# Fitting a minibinder to a DUF222 domain-containing protein

How can a small protein grip a surface that is partly nonpolar and partly charged? The site on this DUF222 domain-containing protein from Mycobacterium marseillense has a helical stretch rich in glycine and alanine, bordered by arginines, aromatic rings and loops. A binder must cover the low, nonpolar ground while accommodating the polar groups around it.

Target sequence: MSTTAQKPEPIGVDDDLGQLDEQVAALKALARLDDVPEGRAYDFGIRWGAALAGRFRRLVHYSCLGVLGEADGRRFQSLCDDLRSVSELIERFDLARPRFTDTPSHPTLR

Starting binder, 86 residues: SEIYFITIEIKGDTAIVTIRDENGNILLRKEVEVYKLKSGKNEFYTLLLYFQGELLTFVIIYSKDGKVKVILNDDDDRIKVRVRFV

The two are predicted to dock like this:
Amino acid sequence: MSTTAQKPEPIGVDDDLGQLDEQVAALKALARLDDVPEGRAYDFGIRWGAALAGRFRRLVHYSCLGVLGEADGRRFQSLCDDLRSVSELIERFDLARPRFTDTPSHPTLR
Amino acid sequence: SEIYFITIEIKGDTAIVTIRDENGNILLRKEVEVYKLKSGKNEFYTLLLYFQGELLTFVIIYSKDGKVKVILNDDDDRIKVRVRFV
Repeated sequence: MSTTAQKPEPIGVDDDLGQLDEQVAALKALARLDDVPEGRAYDFGIRWGAALAGRFRRLVHYSCLGVLGEADGRRFQSLCDDLRSVSELIERFDLARPRFTDTPSHPTLR
Repeated sequence: SEIYFITIEIKGDTAIVTIRDENGNILLRKEVEVYKLKSGKNEFYTLLLYFQGELLTFVIIYSKDGKVKVILNDDDDRIKVRVRFV
């Protein structure tokens, strides 16, 4: 599947990291509320799941390819630590769980 | 601006993605890995695809009410995407 360019240039890393940091902060803020309306929790869960499915998966992909710069790599590792630190909140709110490793493509395809 | 028509056929852990131009010409047809995430009763399918040197990130949100929403690179613009679960 790869062409001669084995290490594509990552795009949008600063925005992805920033948006995911905001999602973690928002989860912590949500957890401090005494009474969370169900609609608000549902809307947050959609945003959280989409951010993990899109932005975080893209960052993990770049990390596995080794194409993150040193500063972005440190920010990515810090984000992973933050995500691990909120594991109990993720379970409490029945949120999508982060995957910290990339899964290889099908062995013969592609 | 360019308009693309994208068909995503998901079967288990893989999908076949077909990208066509306005004239119906196939620009890309490729099998890619699909991850599944769950948040409550909502399912999130994610796949990555390189197209014309750019990484495309698809997020397919399958809500408990059967509605399907597709997000491309965190935005949905001039793209008609059809998703089929096999």

All structures and binding effects described here are model predictions, not laboratory measurements. Each round changes the best design so far, called the reference, and is compared with it. Changes are always in the binder.

## Round 1: K41H

Q: Binder K41 sits in a loop with no steady target contact. What does histidine do there?

A: The prediction is about level, so the reference stays. H41 finds no lasting partner either, which probably explains the indifference.

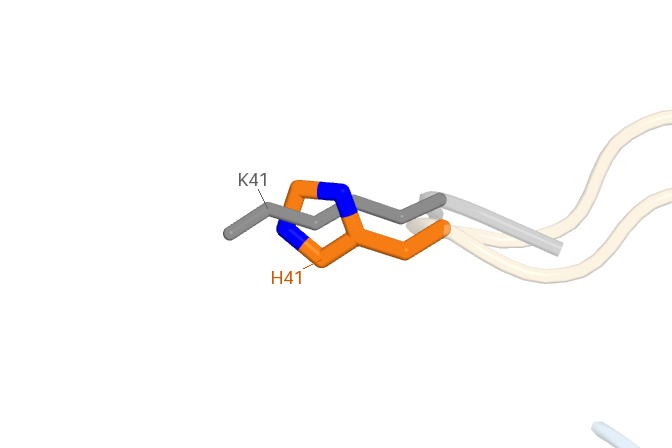
K41H, with the old side chain gray and the new one orange; target residues, blue in close-ups, are too distant to appear here. Each close-up shows one of several predicted models, with close polar atoms joined by dashes; a bond that most other predictions lack is treated as absent in the text.

## Round 2: L48M

Q: Binder L48, on strand 5, rests against target R57 and H61. How does methionine compare?

A: It scores about the same and is not kept. M48 touches the same pair, suggesting that a flexible nonpolar chain of similar size can do leucine's job.

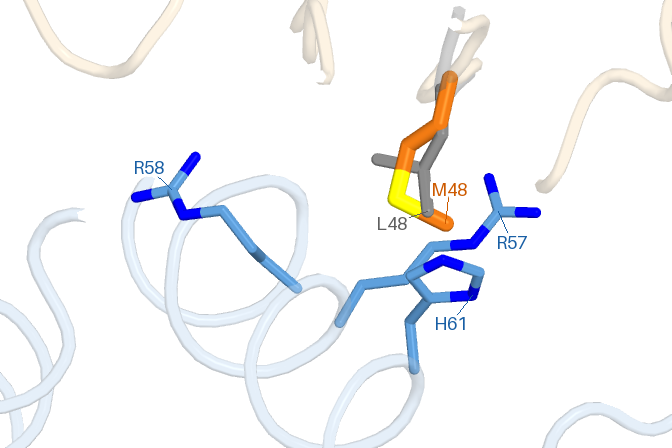
L48M beside target R57, R58 and H61.

## Round 3: L55F

Q: Binder L55, on strand 6, lies against target R58, H61 and Y62. What happens with phenylalanine?

A: The change is predicted to diminish binding sharply. F55 touches target H61, Y62 and L65 but leaves R58. Despite some new contacts elsewhere, hydrogen bonds from binder Y50 to target H61 and from binder K38 to target A96 disappear. The rigid ring may disturb how the sheet sits.

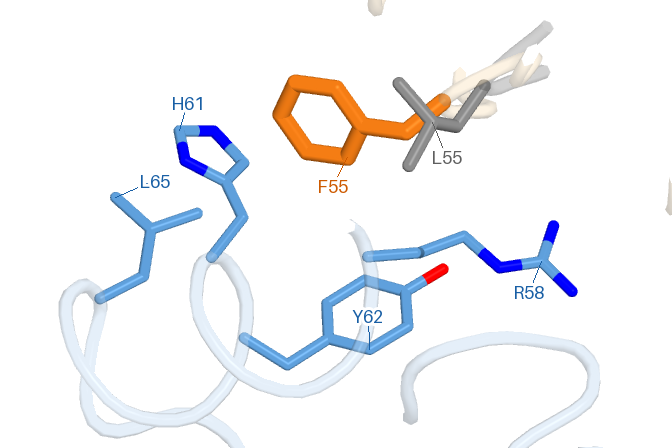
L55F with target R58, H61, Y62 and L65.

## Round 4: S39N, F44M, L48K

Q: Binder loop residue S39 touches target L95, F44 on strand 5 covers target I46, G49 and A50, and L48 meets target R57 and H61. How do asparagine, methionine and lysine fare in their places?

A: The variant comes out far behind in the prediction, with no reliable placement on the target. Losing a broad ring or putting a positive charge near target R57 could be responsible, but the effects cannot be separated.

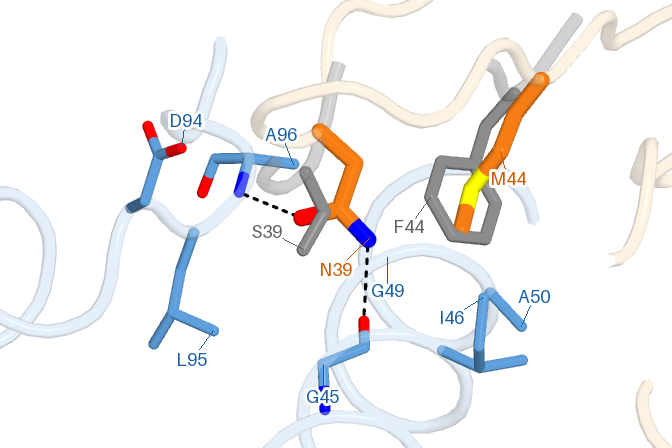
F44M and S39N near target I46, G49, A50 and L95.

## Round 5: E31A, L48K, D74S

Q: Binder E31 grazes target L109, and L48 contacts target R57 and H61. Binder loop residue D74 forms salt bridges with target R55 and R58, though it is also near target D16. What follows from alanine, lysine and serine, respectively?

A: The calculation strongly disfavors them and cannot settle on a bound arrangement. Removing acids while adding lysine plausibly suits this arginine-rich surface poorly. L48K is shared with round 4, but is not isolated in either.

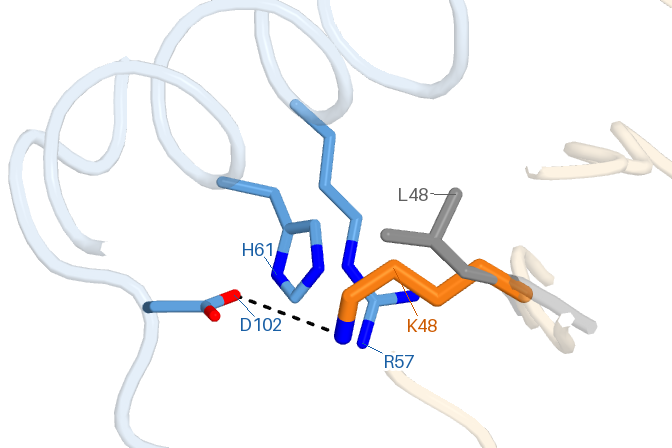
L48K with target R57, H61 and D102.

## Round 6: K38Y, L48Y, L55Q

Q: Binder K38, on strand 4, makes a backbone hydrogen bond with target A96, while L48 and L55 flank target H61. What do two tyrosines and a glutamine bring?

A: By the model, this design is much less likely to bind. The binder shifts: Y38 only brushes target A96, and Q55 has no steady partner. Y48 touches target R57 and hydrogen-bonds to the backbone of target G54, which apparently cannot offset the lost packing.

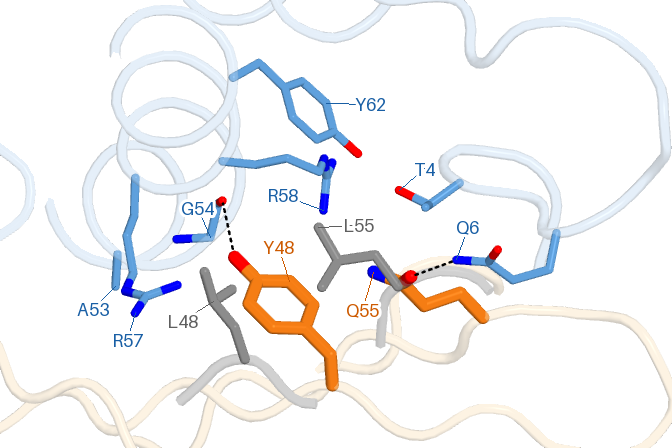
L48Y and L55Q with target residues including G54, R57, R58 and Y62.

## Round 7: D13H, N42G, F44G

Q: Binder D13 skims target H106. On strand 5, N42 hydrogen-bonds to target Y42 and touches target I46, and F44 covers the neighboring helix surface. What if D13 becomes histidine and the other two become glycine?

A: The variant scores far below the reference, and its position is uncertain. Glycines remove the contacting side chains and tend to destabilize strands, either of which could contribute.

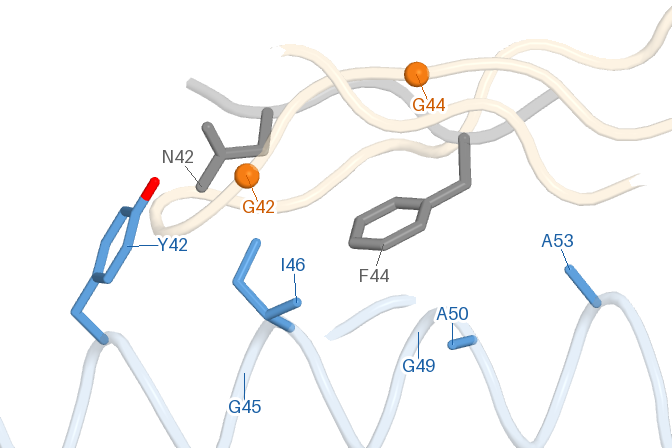
F44G and N42G opposite target Y42, I46, G49 and A50.

## Round 8: L55W

Q: Binder L55 contacts target R58, H61 and Y62. How does tryptophan do?

A: It comes out behind in the prediction, though less severely than phenylalanine. W55 likewise trades target R58 for L65, and binder Y50 again loses its hydrogen bond to target H61. Both rings seem to fit less well than leucine, but the contacts do not clearly explain why the larger costs less.

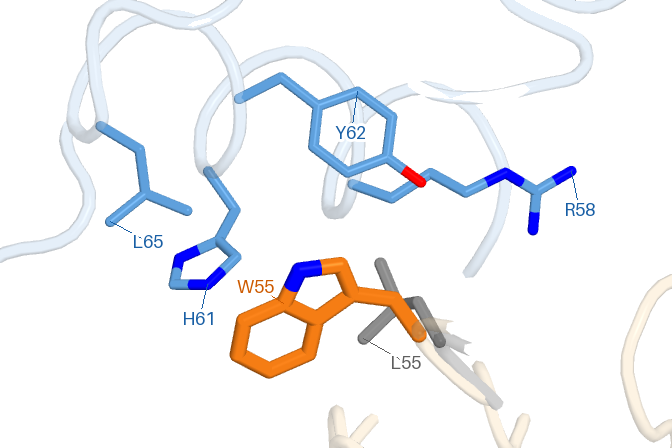
L55W with target R58, H61, Y62 and L65.

## Round 9: E33N

Q: Binder E33, on strand 3, lies just within reach of target R57 and P104. Does asparagine make a difference?

A: Predicted binding is essentially unchanged, and the reference stands. N33 is equally peripheral, so the negative charge seems to contribute little.

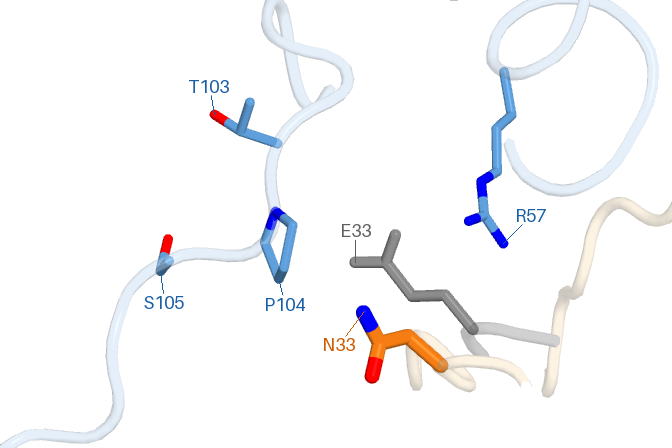
E33N near target R57, T103, P104 and S105.

## Round 10: L37F, G40S, T46I

Q: Binder L37, on strand 4, nestles against target L52 and A53, and loop residue G40 bonds backbone to backbone with target D94. Binder T46, on strand 5, packs against and hydrogen-bonds with target A53 and R57. What comes of phenylalanine, serine and isoleucine?

A: Together they are predicted to diminish binding greatly, and no dependable complex emerges. Crowding, a less flexible loop and the loss of threonine's hydroxyl are all possible causes.

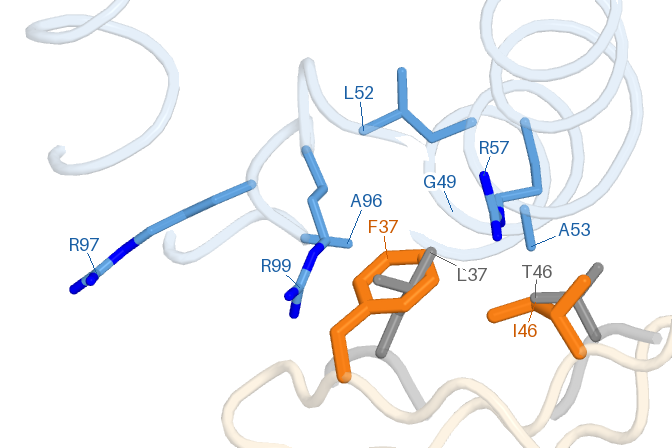
L37F and T46I around target L52, A53, R57 and R99.

## Round 11: L37W, T57A, V59L

Q: Binder L37 and V59 both touch target A53. Binder T57, near V59 on strand 6, lies on target G54 and hydrogen-bonds to target R58. What is the effect of enlarging L37 and V59 while shrinking T57?

A: The design is heavily disfavored by the calculation, which cannot place it with confidence. Extra bulk around target A53 may hold the sheet off the helix, though T57A also removes a hydroxyl.

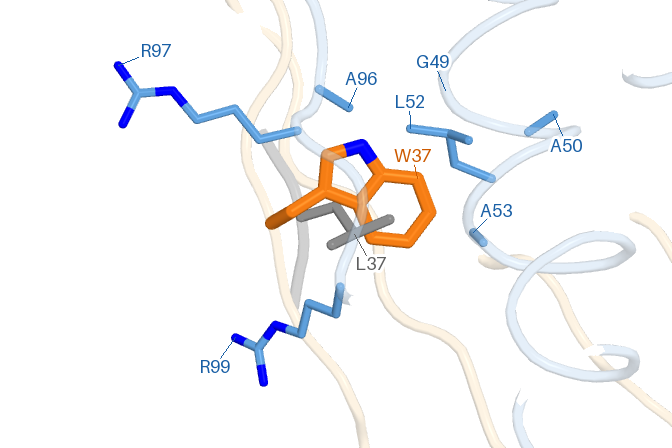
L37W, laid onto the reference's pose, near target L52, A53, A96 and R99.

## Round 12: E31L, Y35F, L55E

Q: Binder E31 hardly reaches target L109, Y35 on strand 4 leans on target R57 and R99, and L55 meets target R58, H61 and Y62. How do leucine, phenylalanine and glutamate perform?

A: They score well below the reference, a large drop. L31 makes no steady contact, and F35 keeps both arginines. E55 replaces leucine's packing with a hydrogen bond to target Y62, while binder K38, T46 and Y50 lose hydrogen bonds. Position 55 is a plausible, unproven cause.

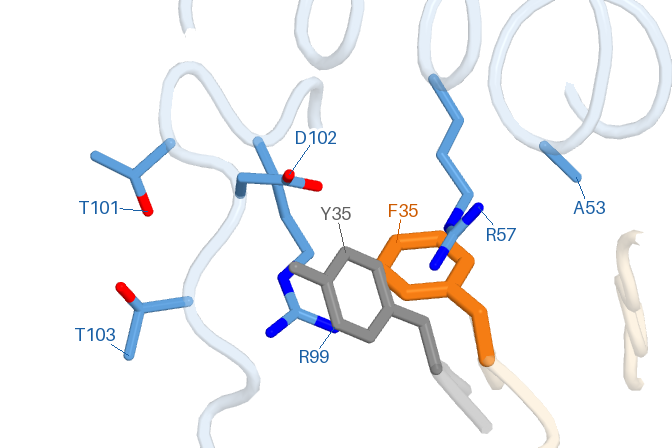
Y35F with target residues including R57, R99 and D102.

## Round 13: F44V, L47Q, L48W

Q: Along binder strand 5, F44 covers target I46, G49 and A50, L47 brushes target R57, and L48 contacts target R57 and H61. What about valine, glutamine and tryptophan?

A: The model finds binding far less likely and offers no trustworthy docking. Valine may be too short to cover the flat patch, but either accompanying change could also disturb the strand.

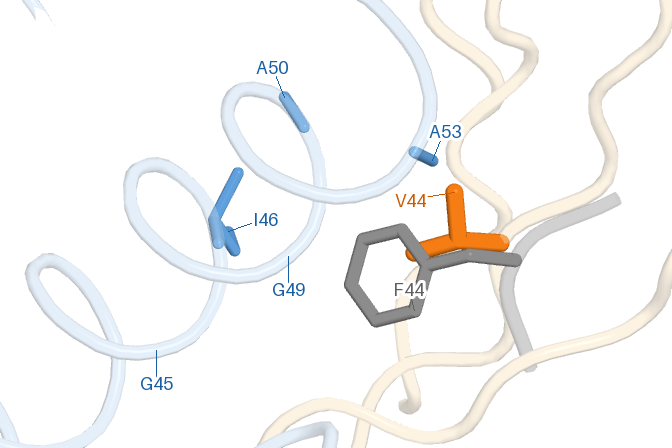
F44V opposite target G45, I46, G49, A50 and A53.

## Round 14: S39N

Q: Binder S39 touches target L95 from its loop. What does asparagine do on its own?

A: It is predicted to boost binding, and this design becomes the reference. N39 retains target L95. Binder K41 now forms a salt bridge with target E38 and lies against target Y42, although binder K38 loses its backbone bond to target A96. Asparagine may favor a loop shape that brings K41 into play. Round 4's loss therefore probably involves its other changes.

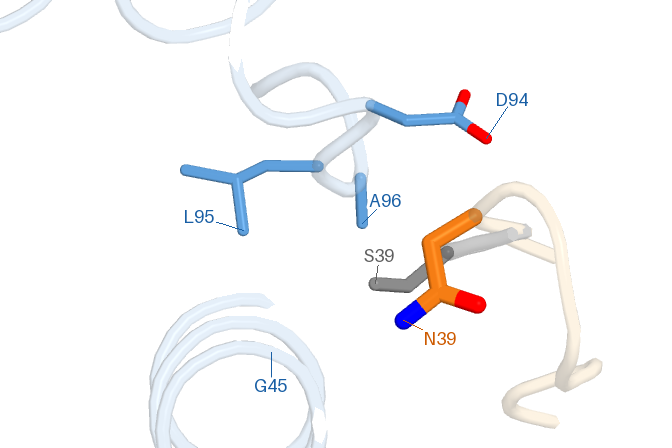
S39N near target G45, D94, L95 and A96.

## Round 15: L48I, L55Y, T57E

Q: In the reference, binder L48 touches target R57 and H61, L55 touches target R58 and Y62, and T57 lies on target G54 and hydrogen-bonds to target R58. How do isoleucine, tyrosine and glutamate compare?

A: The combination is disfavored by the calculation and is dropped. E57 forms salt bridges with target R57 and R58, but I48 only grazes target R57 and Y55 has no steady contact. The charge pairing apparently fails to repay the lost packing.

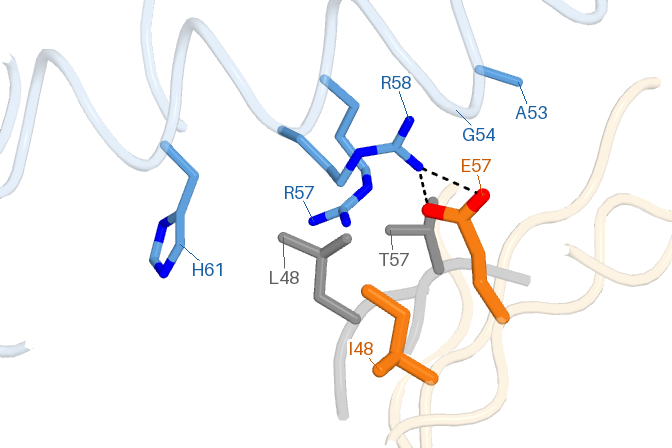
T57E and L48I with target G54, R57, R58 and H61.

## Round 16: E33R, T57V, N73L

Q: Binder E33 and loop residue N73 lightly touch target R57 and R58, respectively. Binder T57 contacts target G54 and hydrogen-bonds to target R58. What do R33, V57 and L73 do together?

A: They come out ahead in the prediction, and all three join N39 in the new reference. R33 rests on target P104, V57 on target G54 and R58, and L73 on target G54 and R55. Binder Y35 gains contact with target D102, while G40 loses its backbone-to-backbone bond with target D94. Nonpolar cover over the glycine and the arginines' carbon chains may help, though no single change can be credited.

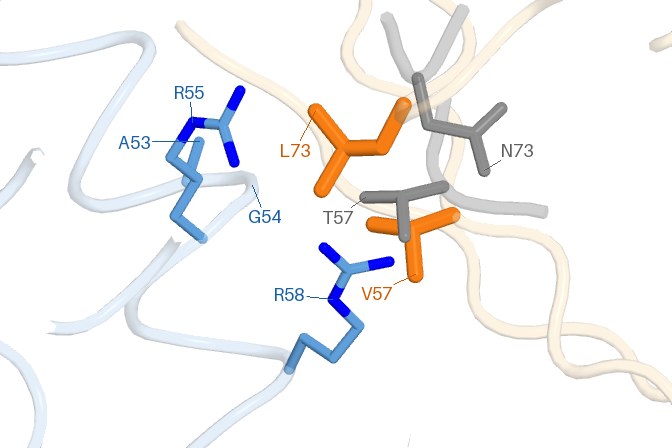
T57V and N73L around target A53, G54, R55 and R58.

## Round 17: K30E, N42H, R82K

Q: Binder K30 and R82, on strands 3 and 8, have no steady target contacts. Binder N42 hydrogen-bonds to target Y42 and packs against it and target I46. What happens with E30, H42 and K82?

A: The variant scores about level, and the reference is retained. H42 reproduces asparagine's contacts and the other two stay unengaged, which likely explains the tie, although binder I61 loses contact with target I46.

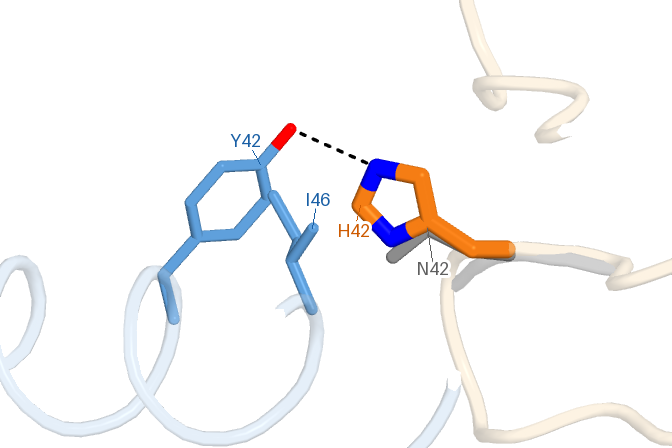
N42H beside target Y42 and I46.

## What the predictions favor

The best design is that of round 16, carrying E33R, S39N, T57V and N73L. It scores above the start, and its interface is predicted with confidence.

Final binder: SEIYFITIEIKGDTAIVTIRDENGNILLRKEVRVYKLKNGKNEFYTLLLYFQGELLVFVIIYSKDGKVKVILLDDDDRIKVRVRFV

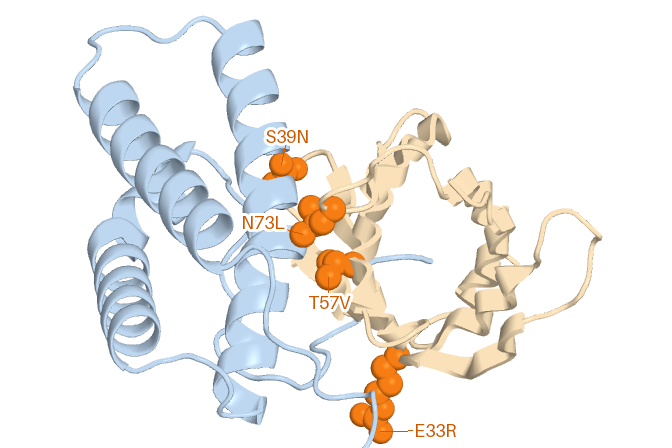
The final complex, with the target pale blue, the binder pale orange and side chains that differ from the start as orange spheres.

The predictions favor close nonpolar cover of the target helix: binder F44 over target I46, G49 and A50, binder L37 and V59 at target A53, and binder V57 and L73 over target G54. Near target H61, they favor leucine at binder position 55 and leucine or methionine at 48.

Polar contacts complete the modelled fit. Binder T46 hydrogen-bonds to the backbone of target A53, binder Y50 to target H61, and binder Y35 to target D102. Asparagine or histidine at binder position 42 serves target Y42. Binder D74 pairs with target R58, and with N39 in place, binder K41 pairs with target E38.

The clearest thing to avoid is phenylalanine or tryptophan at binder position 55. Shrinking binder F44, enlarging L37, putting lysine at 48 and making 55 polar also accompany large predicted losses, but only in combinations, so those warnings are less certain.